# Binding the helical face of a putative pterin-4-alpha-carbinolamine dehydratase

The binder covers a largely polar surface of its target, a putative pterin-4-alpha-carbinolamine dehydratase, where helices rich in charged side chains and glutamines lie beside the N-terminal loop. This 94-residue minibinder meets that surface mainly with its beta strands.

Target sequence: MSRLLTHEEIDRQLNDLPGWAVDGTQIVATFEAPDFPAAIRLVDEVALDAESMNHHPDIDIRWRSVRFVLSTHDQGGLTQLDVELAHQINQAADRIGAQPRG

Starting binder: DVNGLDVELEVLERGDDFLEVELRVLDENGNVLATFTVRVEVPEDEEDRDLLVIELSEDYRVNVFIDEDEDGRPLYWFYLFLRGKFIKVIRQVN

Modelled complex:
Amino acid sequence: MSRLLTHEEIDRQLNDLPGWAVDGTQIVATFEAPDFPAAIRLVDEVALDAESMNHHPDIDIRWRSVRFVLSTHDQGGLTQLDVELAHQINQAADRIGAQPRG
Amino acid sequence: DVNGLDVELEVLERGDDFLEVELRVLDENGNVLATFTVRVEVPEDEEDRDLLVIELSEDYRVNVFIDEDEDGRPLYWFYLFLRGKFIKVIRQVN
């Protein structure tokens, strides 16, 4: 069971997570894939990681732009599971060629 | 470039409040590129458990997060980086 991260703990770990930013009790990132099929492949790869962890993001797909939102809902904030999934999302994005946006 | 790299962890020694491990970085062919021994001590107070940032060499870093499993035993998360780029996370129960 993962404990809640403080704002300081999450900020330090975001230094290793390009593209991710704190938004309230969540962390968010948007990736721009090379095309729509690549955006769908990114989502499919992330879905496998999320299912394996039993920890799932909110996902919004707009053409080739994919937005991920992470939090640990039953804890009311951010845990190390959010950080782990964010790393897996960044690795999947790298494999697909999707670039972080902002 | 971290594509194709893997990390293996071998426990060398364990106790109630520490873990000593060997971390091995492997290329896609299974060749060992680097090996490090890391000893992690669990603070007595849970409030003192914070992210550990350990520079293993000029190129490799490990971040260690200490949590607890359901039985109150330490649960260690090892995040391995090559020149700031994430390779792999390994969870290790004590």

All structures and binding changes here come from computation, with nothing measured in the lab. Mutations are always in the binder. Each mutant is built on the best design so far and compared with it, and only improvements are carried forward.

## The central strands and the rim

Should D67M+F81A be considered a downgrade from the starting design?

Prediction: Yes, a large one. Binder D67 hydrogen-bonds to target S2 and the backbone of target R3, whereas methionine only rests against that arginine. Alanine loses the packing of binder F81 against target D16 and H87. Either loss could be responsible.

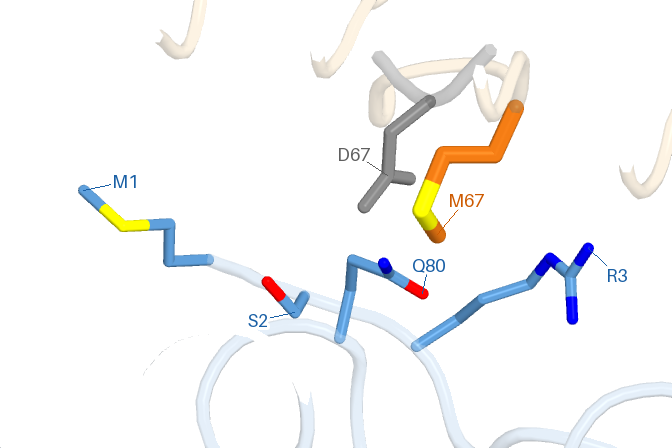
D67M beside target S2 and R3, with the old side chain gray, the new one orange and target residues blue. Only one of the repeated predictions is pictured each time, with dashes for its possible hydrogen bonds; the discussion ignores those that don't recur across predictions.

Is my colleague right to expect E46P+F65Q to bind more poorly than the starting design?

Prediction: No, modelled binding is comparable. Binder F65 lies against target R3, L5 and Q80. Glutamine keeps the Q80 contact and adds a hydrogen bond to target Q13, which may offset the lost packing. Binder position 46 makes no lasting contact in either form.

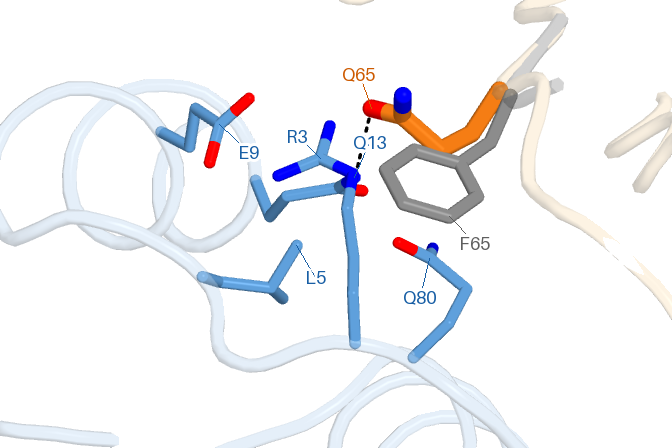
F65Q among target R3, L5, Q13 and Q80.

Should I expect N3R to leave binding intact, or change it?

Prediction: Change it, for the better. The binder's asparagine has no stable partner, but the longer, positively charged arginine forms a salt bridge with target D94, taking over from binder K85. The new pairing apparently outweighs the approach of binder D1 to the same negative charge. N3R is carried forward.

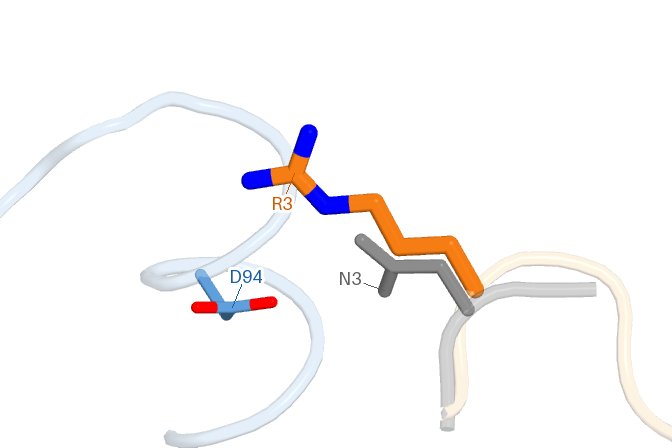
N3R with target D94.

## Around the target's first helix

Does L51R+E70D count as a downgrade from the best design so far?

Prediction: Yes, a downgrade. Binder L51 packs against target Q13 and makes a backbone hydrogen bond to target R12. Arginine gives up both and lies against R12, where like charges probably repel. Binder D70 gains a hydrogen bond to the backbone of target M1, while binder D67 loses its bond to target S2.

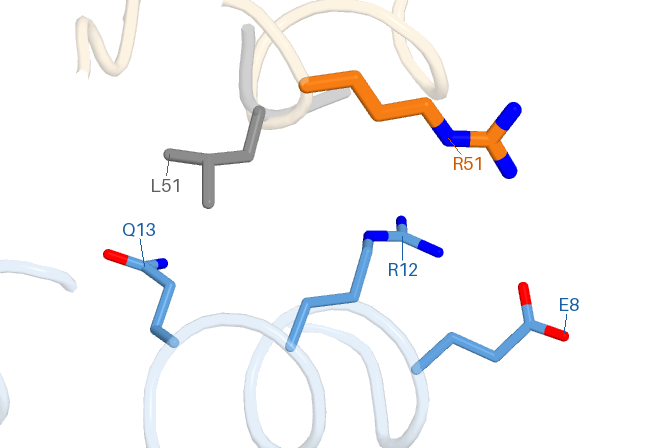
L51R beside target E8, R12 and Q13.

Is it true that D50G+I66L should bind more poorly than the best design so far?

Prediction: No, it is expected to bind more strongly. Binder D50 forms a salt bridge with target R12 but also sits near the acidic target E8 and E9. Glycine removes attraction and repulsion together, while binder L66 gains a backbone hydrogen bond to target R3. Charge relief and the new bond may both help, and both mutations are kept.

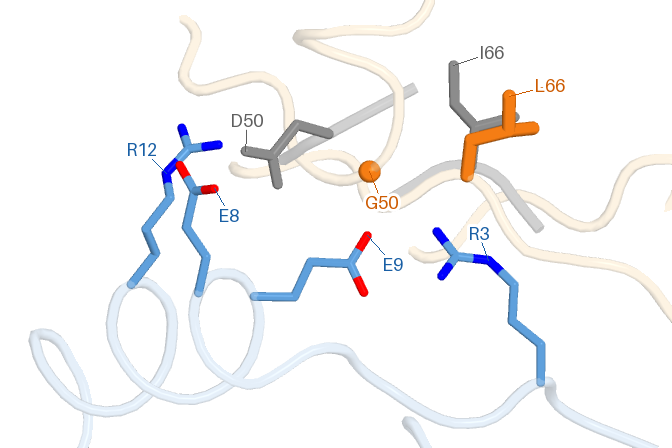
D50G+I66L with target R3, E8, E9 and R12.

Would R49Y+F65V leave binding as it is, or alter it?

Prediction: Alter it, for the better. Binder R49 has no steady contact at this stage, whereas tyrosine lies against target R3, a favorable kind of pairing for an aromatic ring. Valine retains only target Q80 from the contacts of binder F65. Nearby, binder L51 engages target E9 and binder V53 meets target R12, suggesting that the sheet settles differently. Both mutations are kept.

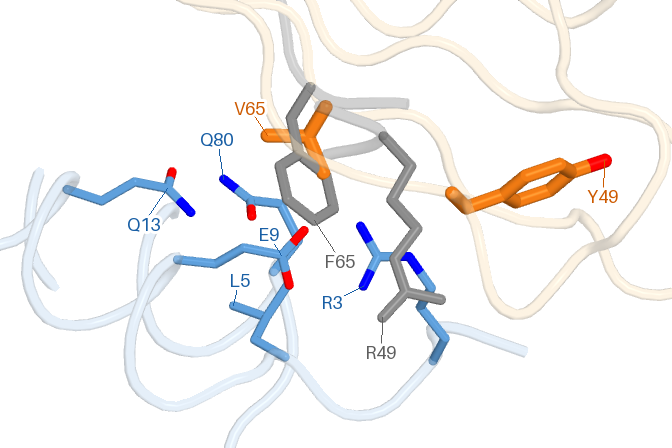
R49Y+F65V with target R3, L5, E9 and Q80.

Should N63G+D69M be regarded as a step down?

Prediction: Yes, a large step down. Glycine removes the hydrogen bond from binder N63 to target D16 and may also loosen the strand. Binder L51 loses target E9, and binder V53 loses target R12. Since binder D69 only grazes target M1, N63G is the likelier cause, though it is not tested alone.

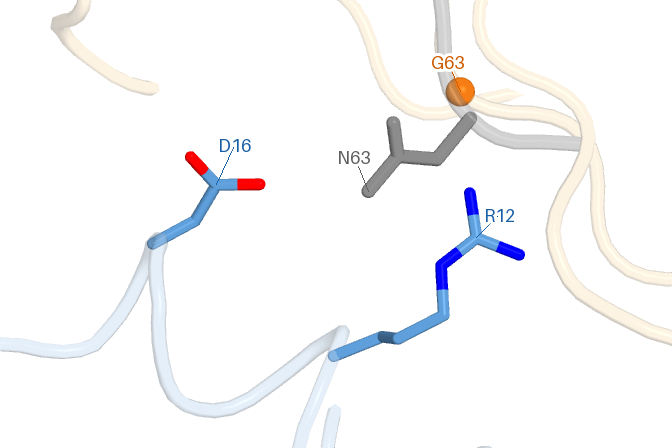
N63G beside target R12 and D16.

## The edges of the binding face

My colleague expects Y49W+W77T to weaken binding. Do you agree?

Prediction: Yes, computed binding is weaker. Tryptophan at binder position 49 still lies against target R3, but threonine loses the hold of binder W77 on target Q80, L81 and E84. Removing that broad ring is the more plausible explanation.

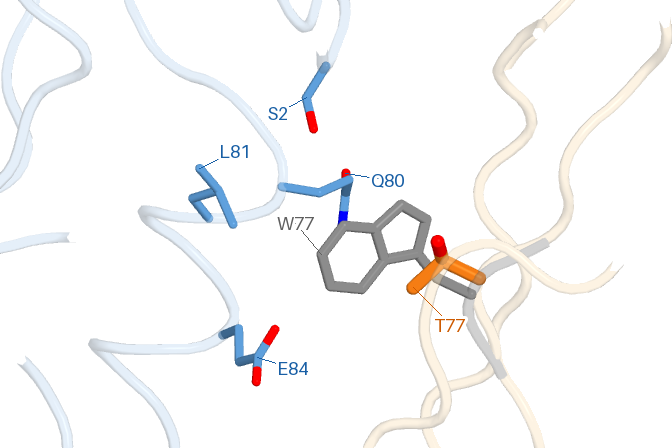
W77T with target Q80, L81 and E84.

Should I expect L51M to preserve binding, or change it?

Prediction: Change it, for the worse. Methionine still touches target R12 and Q13 but no longer packs against target E9, and its backbone hydrogen bond shifts from E9 to R12. Binder Y49 and V53 also lose their packing. A flexible, unbranched chain may seat this edge less well than leucine.

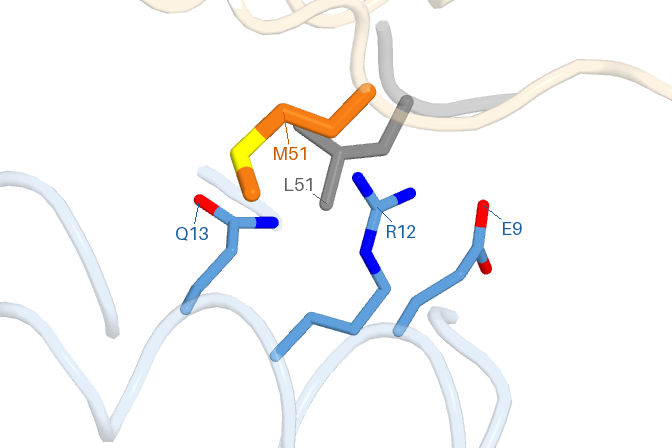
L51M beside target E9, R12 and Q13.

Is L51I a downgrade from the best design so far?

Prediction: No, essentially a lateral move. Isoleucine keeps the packing against target E9 and Q13, though it loses the backbone hydrogen bond and the contact with target R12. A branched hydrophobic side chain of this size seems sufficient. Leucine stays.

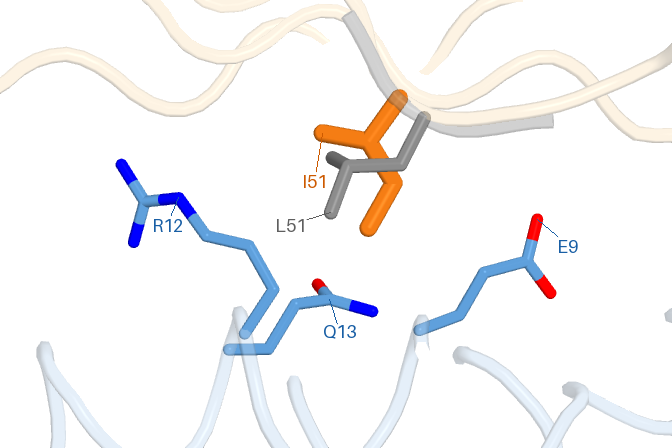
L51I beside target E9, R12 and Q13.

## Along the target's C-terminal helix

Is it true, as my colleague suspects, that Y79F+F86I should bind less well?

Prediction: Yes, it is modelled to bind less well. Phenylalanine preserves the packing of binder Y79 but lacks the hydroxyl that bonds to target Q80. Binder I86 still touches target H87 and Q91, yet loses the backbone hydrogen bond to Q91. The two effects cannot be separated here.

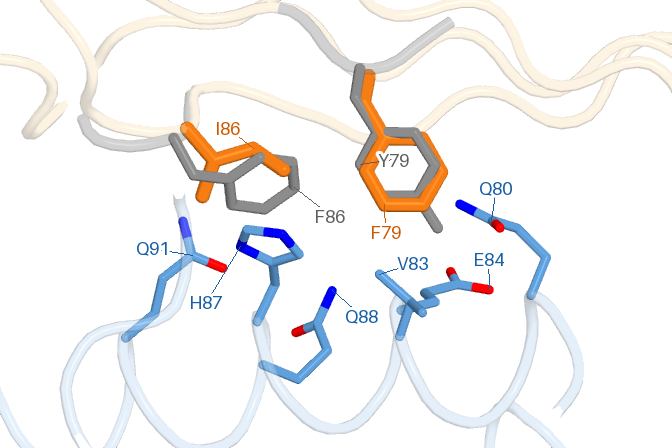
Y79F+F86I with target Q80, H87 and Q91.

Will the binder mutation R3D leave predicted binding intact, or change it?

Prediction: Change it, for the worse. Binder R3 holds target D94 through a salt bridge and a hydrogen bond to its backbone. Aspartate makes neither, presumably because it is short and shares the charge of D94.

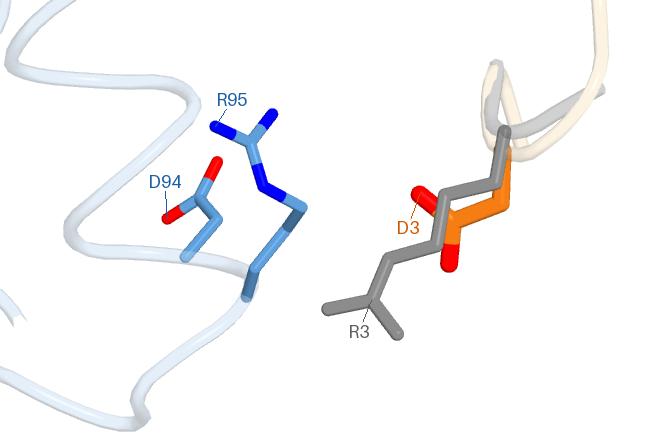
Binder mutation R3D with target D94 and R95.

## The first helix and the N-terminal loop

Should L51A+D69T be considered a downgrade?

Prediction: Yes, a downgrade. Alanine only brushes target R12, where leucine covers target E9, R12 and Q13. Binder position 69 remains marginal, skimming target M1, so the smaller side chain at 51 is the likelier cause.

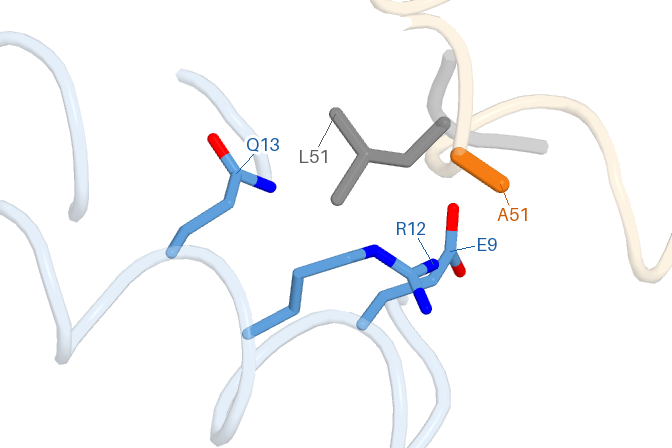
L51A beside target E9, R12 and Q13.

Would you agree with my colleague that V53D+E68I should bind more poorly?

Prediction: No, expected binding is comparable. Aspartate gives up most of the contact between binder V53 and target R12, and forms no salt bridge despite their opposite charges. Binder position 68 hardly reaches target M1 and S2 in either form. Neither mutation is adopted.

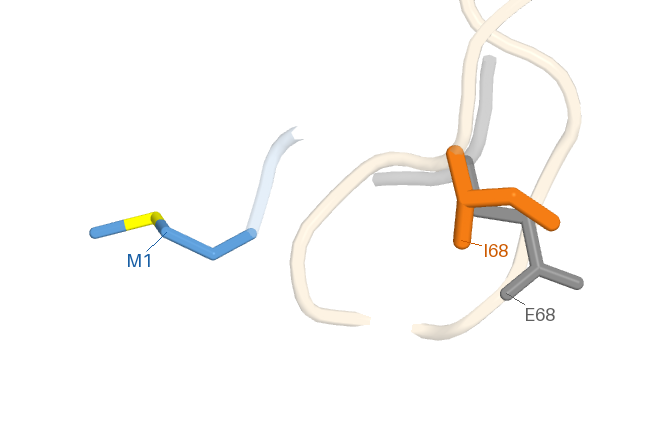
E68I near target M1.

## The middle of the sheet

Should I expect W77F to leave binding intact, or shift it?

Prediction: Leave it intact. Phenylalanine keeps the contact with target Q80 while losing target L81 and E84. Together with the threonine mutant, this suggests that a ring reaching Q80 is enough. Tryptophan stays.

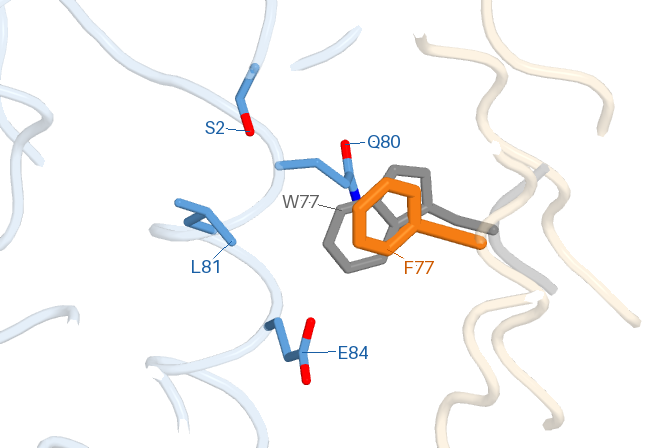
W77F with target Q80, L81 and E84.

Does Y79L+V89S amount to a downgrade?

Prediction: No, an upgrade. Leucine gives up the tyrosine's hydrogen bond to target Q80 and most of its packing. Serine replaces the packing of binder V89 against target E84 with a hydrogen bond. A hydroxyl may suit that carboxylate better, but neither mutation is isolated, and the contacts do not explain why the tyrosine can be spared. Both are carried forward.

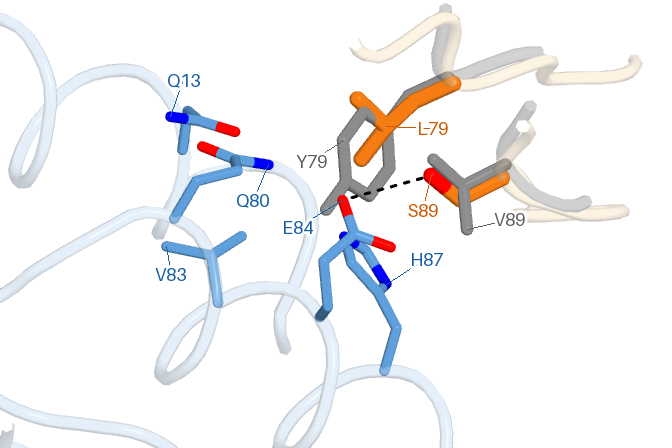
Y79L+V89S with target Q80, V83, E84 and H87.

Is my colleague right that D67S+F81K should bind more poorly than the best design so far?

Prediction: Yes, predicted binding is far poorer. The mutant cannot be placed reliably on the target, so its contacts are unknown. Serine may be too short to reproduce the bonds from binder D67 to target S2 and R3, and lysine lacks the ring that binder F81 sets against target D16 and H87.

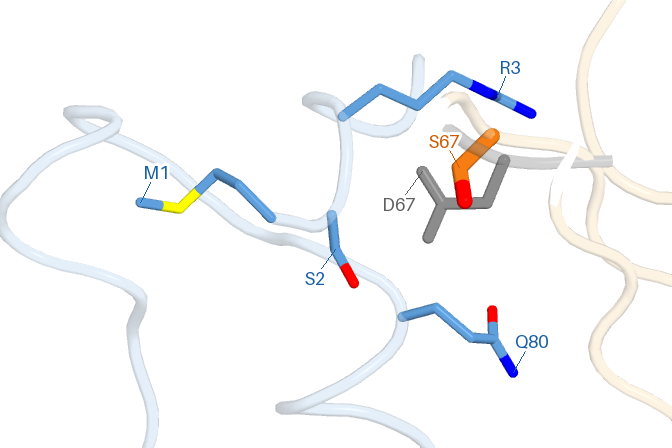
D67S laid onto the earlier design's pose, with target M1, S2, R3 and Q80.

## What the target wants from a binder

The best design overall carries N3R+R49Y+D50G+F65V+I66L+Y79L+V89S. It is predicted to bind far better than the start, with a confidently modelled interface.

Final binder: DVRGLDVELEVLERGDDFLEVELRVLDENGNVLATFTVRVEVPEDEEDYGLLVIELSEDYRVNVVLDEDEDGRPLYWFLLFLRGKFIKSIRQVN

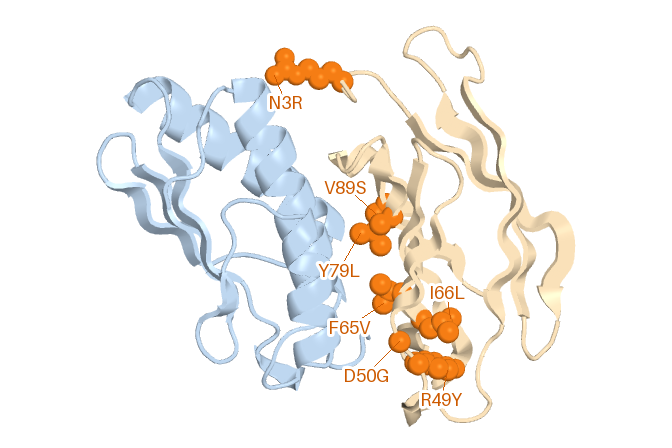
The final complex, with the target pale blue, the binder pale orange and side chains that differ from the start as orange spheres.

The predictions favor a sheet with well-placed polar groups: binder N63 and R61 against target D16, and binder D67 against target S2 and R3. Aromatic rings supply packing, with binder F81 on target D16 and H87, binder F86 on target H87 and Q91, and tryptophan or phenylalanine at binder position 77 on target Q80.

At the rim, they favor arginine at binder position 3, facing target D94, and leucine or isoleucine at binder position 51. The binder pairs G50 with L66, Y49 with V65, and L79 with S89 are also favored, though the credit within each pair is unresolved.

The predictions argue against an acid facing target D94 and against methionine at binder position 51, and probably against alanine or arginine there too. The largest predicted losses come from double mutants that replace binder N63, or D67 and F81 together, so those side chains are the safest to preserve.